Side-chain replacements in a minibinder against a Geobacteraceae Ig-like domain protein

The target was a HYDIN/VesB/CFA65-like Ig-like domain-containing protein from Geobacteraceae.

Target sequence: MKKLSLLTICLVLLFFTTAHTSSQLVVPESSFNFGTLVQGEKLHHTFSIKNNGDSPLSILRVVPSCGCTAANVSSPVIQPGKSGEIKIVFDSTNFTGKVTKNIAIETNDPKASTYTLSLNGTIIEEVQITPRQLNLGQIKAGNSTKSNVTLINRGNRPLKIISVKAQIPQITAEIKKQQLKSGESATIEITVTPKATDRILSGYLTITTDSPKKGEIVIPVYGSPTR

Starting minibinder sequence: SLFKIQLNILEKYLEKVLAILEGSDEEESKKAIEKTNFILFQVRYSKNKASEFSKKEQKKAFRKLQKRLNSNQSYIQKQIKKVKKKKKF

Backbone model:
Amino acid sequence: MKKLSLLTICLVLLFFTTAHTSSQLVVPESSFNFGTLVQGEKLHHTFSIKNNGDSPLSILRVVPSCGCTAANVSSPVIQPGKSGEIKIVFDSTNFTGKVTKNIAIETNDPKASTYTLSLNGTIIEEVQITPRQLNLGQIKAGNSTKSNVTLINRGNRPLKIISVKAQIPQITAEIKKQQLKSGESATIEITVTPKATDRILSGYLTITTDSPKKGEIVIPVYGSPTR
Amino acid sequence: SLFKIQLNILEKYLEKVLAILEGSDEEESKKAIEKTNFILFQVRYSKNKASEFSKKEQKKAFRKLQKRLNSNQSYIQKQIKKVKKKKKF
């Protein structure tokens, strides 16, 4: 009787002292909308992560969805109640339009063994040109018809327009502003004069810039000569 | 080169097509004129850049141009026939 009661009390006390401990991953913001990024730029972003558990949280692996993204963790182990950082660099060089880039983190948290961070946004071209083609409609032969093309520097660095060349002599082009700061625009004035004998008018404009991605921009120019 | 010869032939063909279509004021001919001008633009651009292409790139570029013409050929020919029928009067 005494032997069993003391042994039973000790076994019950040992059983009640075996509490489960675990790490607990908390990600306050798992998705970042970077808005608009110019193609060729790198996005830098830092995700915060926290251990709300009572044992160490291990970041076993950080795996971006593509080679366009690099990820670096501040510490592979985050102590209870402490925070860490995952620093992201996304290279936009090969993307345009809407993008979503995922970063998987592998942890020792049994409820978050894999967790996904994401970047969302829109990649725009450094040089915007409007319109992308000129259809002049009916144009009277022997007369000059004027039109224009607008070039906008959407990038974050100066843009130089090196040259504007027309493919046929019936098309001439002038540009006054060849140095564009970020956000600035230039107008290319196009004059089209069909020859008296022209039955068709079809050519193109070549714009050369110092942009790595938009070094050459080609714009079709055509119209229907009339008498 | 064979590539430049092929492009010259295609350019002359497309110029003749445009000249026929431009002789009509029909609204239906406007779309055919637009399609033909776009193909002609690509032919002329390819001619200008021909020395920068390898033989493999030349074959690929010409195949692309042929595919574009073929996908529009029945429509363009239909519009040419319409224009020619009206000119018989």
């Amino acid at each position: 009787m005494k032997k069993l009661s003391l042994l039973t009390i000790c076994l019950v006390l040992l059983f009640f002292t075996t509490a489960h401990t675990s790490s607990q991953l908390v990600v306050p913001e798992s998705s970042f909308n970077f808005g608009t990024l110019v193609q060729g730029e790198k996005l830098h972003h830092t995700f915060s992560i926290k251990n709300n558990g009572d044992s160490p949280l291990s970041i076993l692996r950080v795996v971006p969805s593509c080679g366009c993204t690099a990820a670096n963790v501040s510490s592979p182990v985050i102590q209870p109640g402490k925070s860490g950082e995952i620093k992201i660099v996304f290279d936009s060089t090969n993307f345009t339009g809407k993008v979503t880039k995922n970063i998987a983190i592998e942890t020792n948290d049994p409820k978050a063994s894999t967790y996904t961070l994401s970047l969302n946004g829109t990649i725009i071209e450094e040089v915007q040109i409007t319109p992308r083609q000129l259809n002049l409609g009916q144009i009277k032969a022997g007369n000059s018809t004027k039109s224009n093309v607008t070039l906008i520097n959407r990038g974050n660095r100066p843009l130089k327009i090196i040259s504007v060349k027309a493919q046929i002599p019936q098309i001439t082009a002038e540009i006054k502003k060849q140095q564009l700061k970020s956000g600035e625009s230039a107008t290319i004035e196009i004059t089209v004069t069909p020859k008296a004998t022209d039955r068709i008018l079809s050519g193109y404009l070549t714009i050369t810039t110092d942009s790595p991605k938009k070094g050459e921009i080609v714009i079709p120019v055509y119209g229907s000569p009339t008498r | 080169s064979l590539f430049k010869i092929q492009l010259n032939i295609l350019e002359k063909y497309l110029e003749k097509v445009l000249a026929i279509l431009e002789g009509s004021d029909e609204e239906e001919s406007k779309k055919a004129i637009e399609k033909t001008n776009f193909i002609l633009f690509q032919v002329r651009y390819s001619k200008n850049k021909a020395s920068e292409f390898s033989k493999k790139e030349q074959k690929k570029a010409f195949r692309k141009l042929q595919k574009r013409l073929n996908s529009n050929q029945s429509y363009i020919q239909k519009q040419i026939k319409k224009v020619k029928k009206k000119k018989k009067f």

All structures and effects on binding described here came from computation, and none was measured.

The first design carried L18M in helix 1 of the binder, where leucine had rested against target I200. According to the structural model, L18M greatly decreased binding. The variant could not be placed reliably on the target, so its contacts were unknown. Methionine is also hydrophobic, but its longer, more flexible chain may have fitted I200 less well than branched leucine did. The starting design was retained.

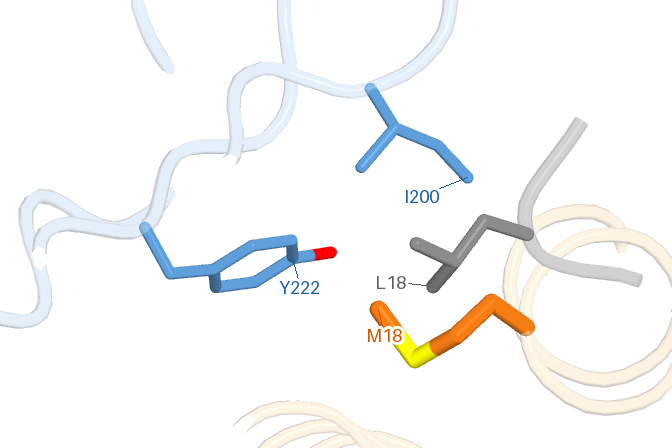
Binder replacement L18M near target I200 and Y222, with the old side chain in gray, the new one in orange and target residues in blue. Each close-up shows one of several predicted models, with close polar atoms joined by dashes; the text goes by what most predictions agree on, which may be fewer bonds.

The next design combined E34I/L40Y in helix 2. Binder E34 had only grazed target Q133 and Y222, and L40 had lain at the margin of target I200 and S202. On this prediction, the pair would make binding much weaker than that of the starting design. No dependable bound arrangement emerged. Loss of a surface charge or crowding by tyrosine could have been responsible, but their effects could not be separated, and both replacements were discarded.

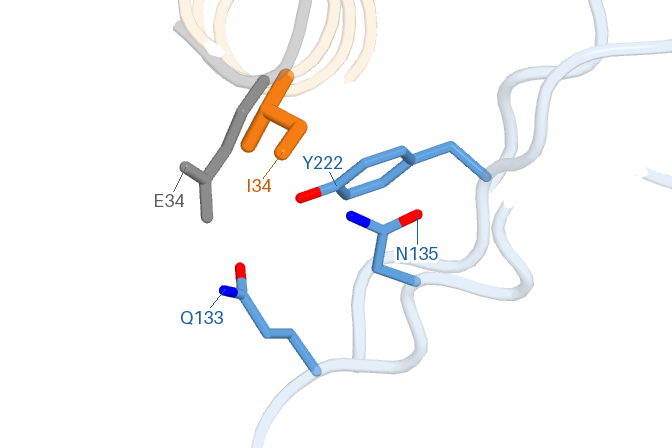
Binder replacement E34I, overlaid on the earlier pose, with target Q133, N135 and Y222.

Y45V replaced a helix 2 tyrosine that had lain against target Y204 and V218 and hydrogen-bonded to target E216. Given Y45V, the variant was expected to fall far short of the starting design in binding. Its position on the target was uncertain. Valine has neither the reach of the ring nor a hydroxyl group, so it probably could not maintain either kind of contact. Y45 stayed.

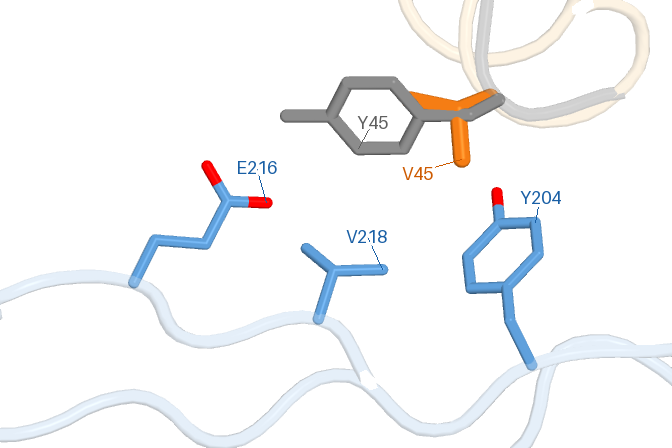
Binder replacement Y45V, overlaid on the earlier pose, with target Y204, E216 and V218.

E15D/F41L altered helices 1 and 2 together. Binder E15 had contacted target I200, while F41 had covered target Y204, V218 and P220. The E15D/F41L variant was predicted to bind far worse than the starting design and was dropped. It yielded no trustworthy complex. Both side chains became smaller, which may have left hydrophobic target surface uncovered, although neither replacement could be blamed individually.

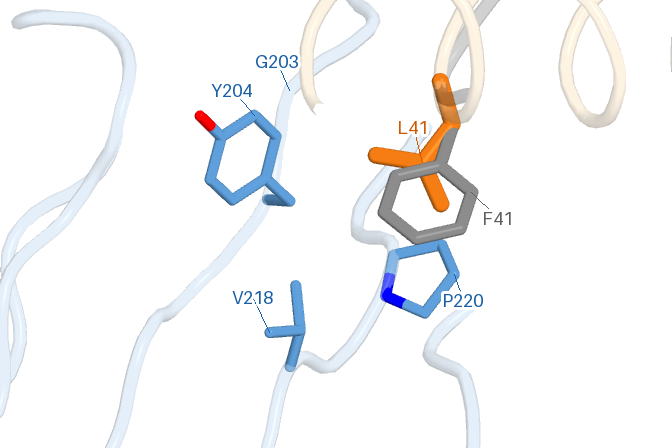
Binder replacement F41L, overlaid on the earlier pose, with target G203, Y204, V218 and P220.

N37S changed a helix 2 asparagine that had hydrogen-bonded to target S202 and leaned on target Y222. The replacement sharply weakened predicted affinity relative to the starting design and was not kept. No binding geometry could be assigned with confidence. Serine can also form hydrogen bonds, but it was perhaps too short to span the gap to these target strands.

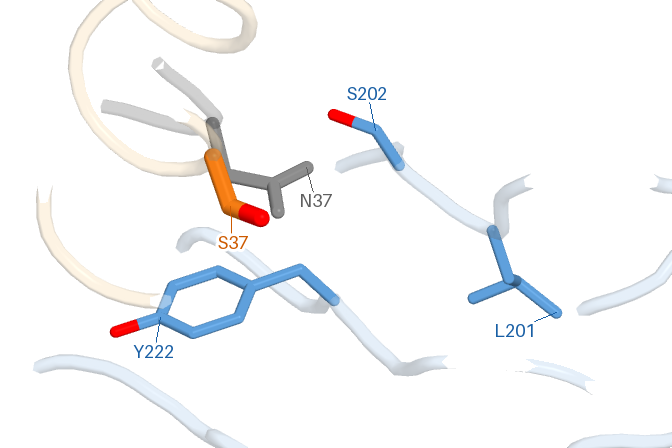
Binder replacement N37S with target L201, S202 and Y222.

A19E replaced a helix 1 alanine that had scarcely reached target R199 and I200. Its computed consequence was that binding improved over the starting design. The glutamate lay against R199 in a target loop, where its greater length and negative charge plausibly suited the long, positively charged arginine. The A19E variant became the best design so far.

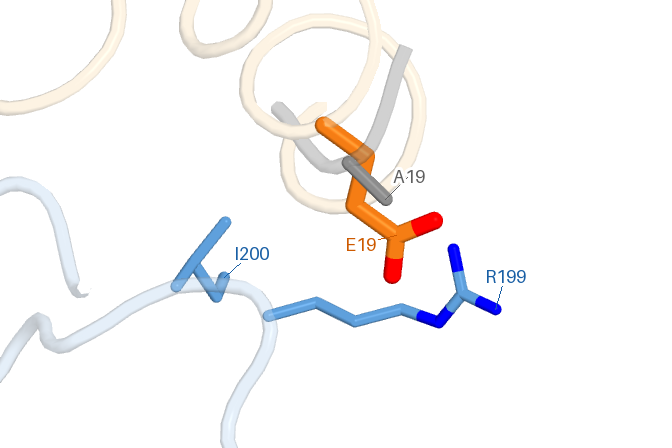
Binder replacement A19E with target R199 and I200.

On that background, N37F/N48D was introduced into helix 2. Binder N37 had hydrogen-bonded to target S202 and contacted Y222, whereas N48 had only brushed target Y204. According to the structural model, the pair increased binding. F37 gave up the hydrogen bond but spread across target I200, S202 and Y222, and D48 formed hydrogen bonds to target Q167 and Y204. Elsewhere, binder L40 settled against target S202, and binder Y45 lost packing against target E216. The gain could have come from burial of the ring, from the carboxylate's strength as a hydrogen-bond acceptor, or from both. Both replacements were carried forward with A19E.

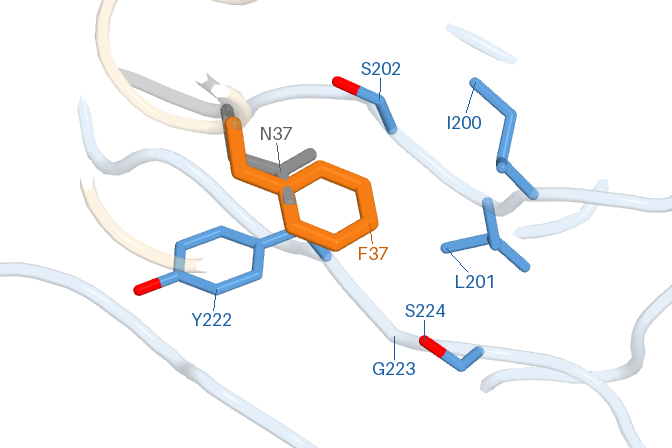
Binder replacement N37F with target I200, L201, S202, Y222, G223 and S224.

F41I then exchanged the helix 2 ring lying over target Y204, V218 and P220 for a branched aliphatic side chain. On this prediction, F41I would make binding much weaker than that of the best design so far. Isoleucine still touched Y204 and P220 but met target Y222 instead of V218. Binder R44 gained a hydrogen bond to target S202, while binder L40 lost its contact there. Hydrophobicity alone thus seemed insufficient, and the flat ring probably matched this patch better. F41 was retained.

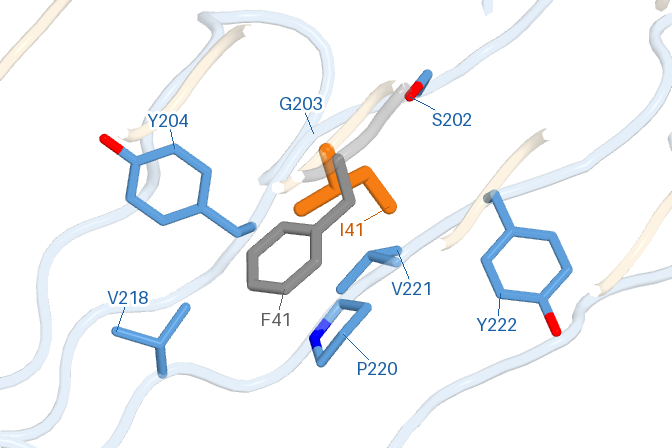
Binder replacement F41I with target residues including Y204, V218, P220 and Y222.

F37Y added a hydroxyl to the binder ring that had covered target I200, S202 and Y222. Given F37Y, the variant was expected to roughly equal the best design so far in binding. Tyrosine preserved those contacts and added a hydrogen bond to the backbone of target G223. That bond may only have repaid the cost of removing water from the hydroxyl. With no clear gain, F37 remained.

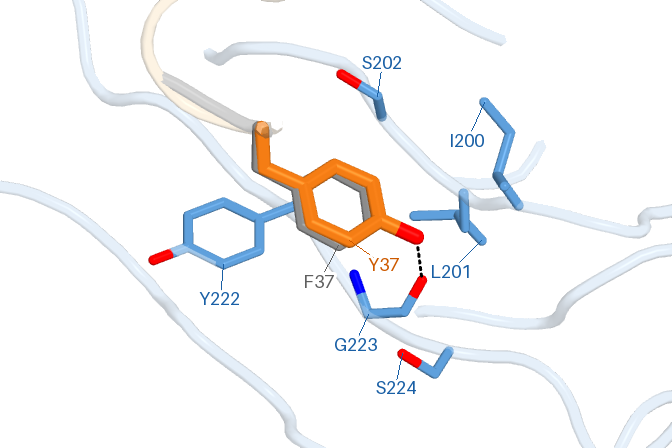
Binder replacement F37Y with target residues including I200, S202, Y222 and G223.

F37H/F41A changed neighbouring rings on helix 2, the first of which had contacted target I200, S202 and Y222, and the second target Y204, V218 and P220. The variant was predicted to bind worse than the best design so far and was set aside. H37 hydrogen-bonded to S202 and stayed against Y222 but no longer reached I200, and A41 touched only P220. Binder E15 and L40 lost their packing, and D48 lost its bond to target Q167, although Y45 regained packing against target E216. Reduced hydrophobic coverage was a likely cause. The contacts did not explain why this pair cost less than F41I alone.

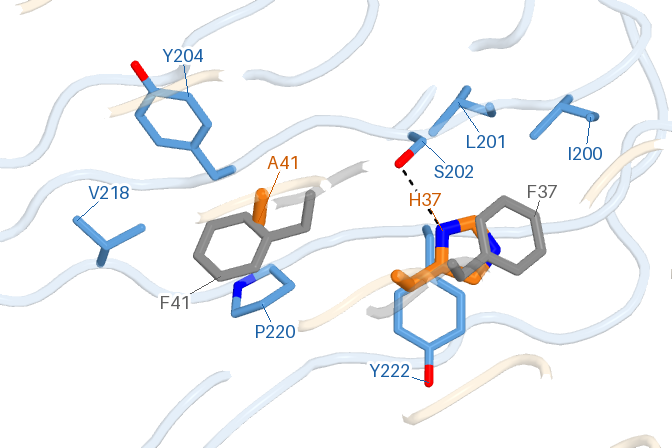
Binder replacements F37H/F41A with target residues including I200, S202, Y204, V218, P220 and Y222.

F41D placed an aspartate where the binder's phenylalanine had met target Y204, V218 and P220. It severely weakened predicted affinity relative to the best design so far and was rejected. The modelled complex was too uncertain to interpret. A short, charged side chain would presumably be costly to bury on this largely nonpolar patch.

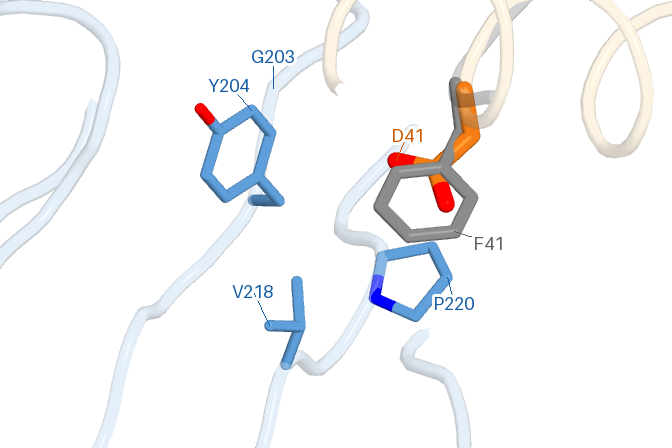
Binder replacement F41D, overlaid on the earlier pose, with target G203, Y204, V218 and P220.

E22Q converted a helix 1 carboxylate to an amide. Binder E22 had hydrogen-bonded to target S224 in the starting complex, but in the best design so far it only skimmed target R199 and P225. The modelled consequence of E22Q was that binding improved. Glutamine rested against S224 and hydrogen-bonded both to it and to the backbone of R199. An amide can donate as well as accept hydrogen bonds, which probably let it link these groups. E22Q joined A19E/N37F/N48D in the best design so far.

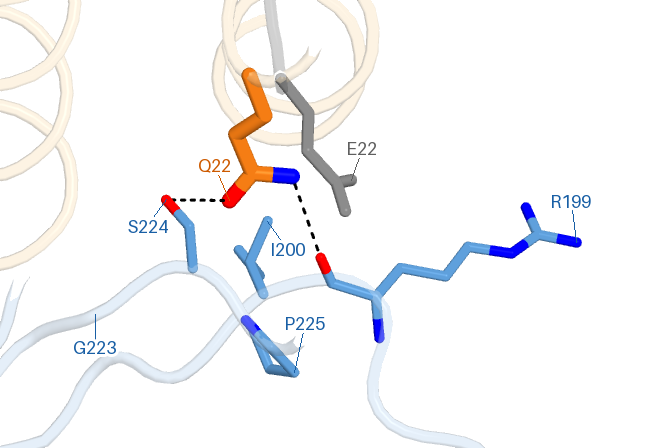
Binder replacement E22Q with target R199, I200, G223, S224 and P225.

F41I was next tested on this new background, where binder F41 still lay over target Y204, V218 and P220. According to the structural model, it greatly decreased binding. Isoleucine again traded V218 for target Y222. Binder F37 lost contact with target G223, and binder Y45 gained packing against target E216. The repeated result supported a preference for the ring's shape at position 41, and phenylalanine was kept.

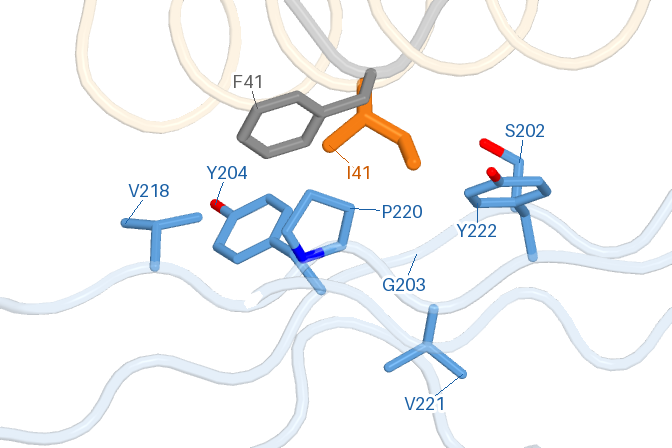
Binder replacement F41I with target residues including S202, Y204, V218, P220 and Y222.

F41I/R44T changed the same ring over target Y204, V218 and P220, together with a helix 2 arginine that had hydrogen-bonded to the backbone of target S202. On this prediction, the pair would make binding much weaker than that of the best design so far. No credible placement was found, and neither replacement was adopted. Threonine was probably too short to reach that backbone, but because F41I alone had been so costly, the effect of R44T remained unresolved.

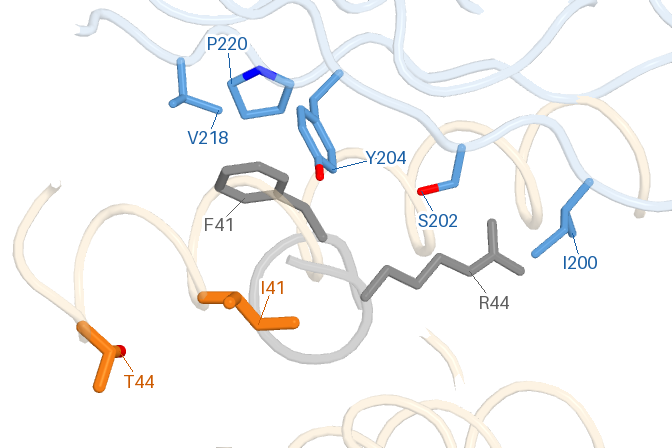
Binder replacements F41I/R44T, overlaid on the earlier pose, with target I200, S202, Y204, V218 and P220.

D48R reversed the charge of the helix 2 residue that had hydrogen-bonded to target Q167 and Y204. Given D48R, the variant was expected to fall far short of the best design so far in binding. Arginine made only glancing contact with those residues. The site appeared to favor a short hydrogen-bond acceptor over a long, positively charged donor, and D48 stayed.

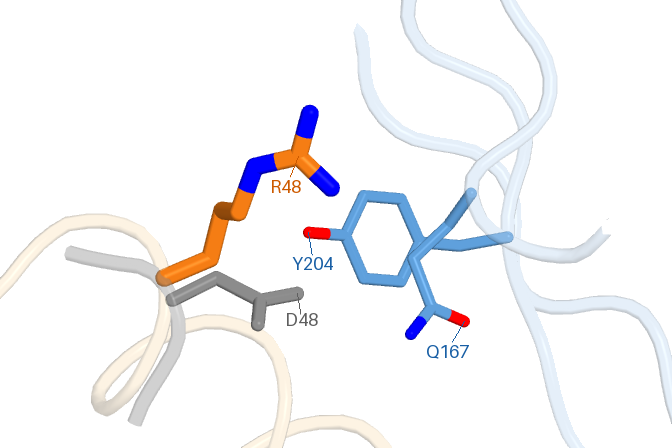
Binder replacement D48R with target Q167 and Y204.

E19R/E34I replaced a glutamate in each of helices 1 and 2. Binder E19 had lain against target R199 and formed a salt bridge with it, while E34 had been at the fringe of target Q133, N135 and Y222. The variant was predicted to bind far worse than the best design so far and was dropped. It had no well-defined position on the target. Repulsion between binder R19 and target R199 was a plausible cause, but E34I, never tested alone, may have contributed.

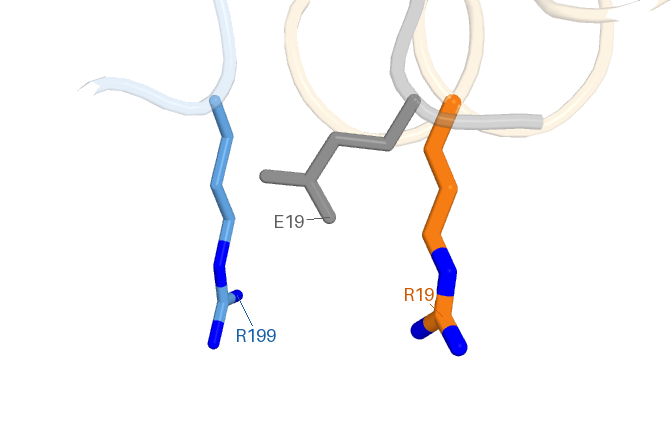
Binder replacement E19R, overlaid on the earlier pose, with target R199.

The best design overall was A19E/E22Q/N37F/N48D. It was predicted to bind far better than the starting design, and its interface was modelled with confidence.

Final sequence: SLFKIQLNILEKYLEKVLEILQGSDEEESKKAIEKTFFILFQVRYSKDKASEFSKKEQKKAFRKLQKRLNSNQSYIQKQIKKVKKKKKF

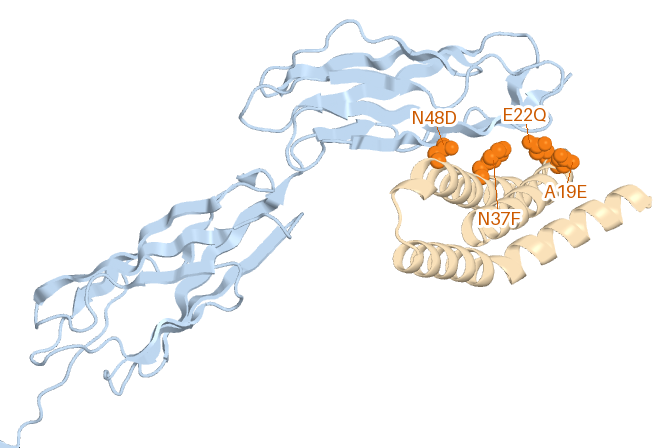
The whole final complex, with the target in pale blue, the binder in pale orange and the side chains that differ from the start as orange spheres.

Taken together, the predictions favored aromatic side chains along binder helix 2, laid across the target's strands. Position 41 did best with phenylalanine over target Y204, V218 and P220, and position 45 with tyrosine, which also bonded to target E216. Position 37 accepted phenylalanine or tyrosine about equally over target I200, S202 and Y222. Around this core, the predictions favored matched polar groups on the binder: glutamate at 19 beside target R199, glutamine at 22 between the R199 backbone and target S224, and aspartate at 48 facing target Q167 and Y204. Leucine was preferred to methionine at 18, against target I200. Binder E15, F38 and R44 also contacted the target, at I200, P220 and S202 respectively, although their individual contributions were not isolated. The changes predicted to be worth avoiding were loss of the ring at 41 or 45, serine at 37, arginine at 48 and, less certainly, a positive charge facing target R199.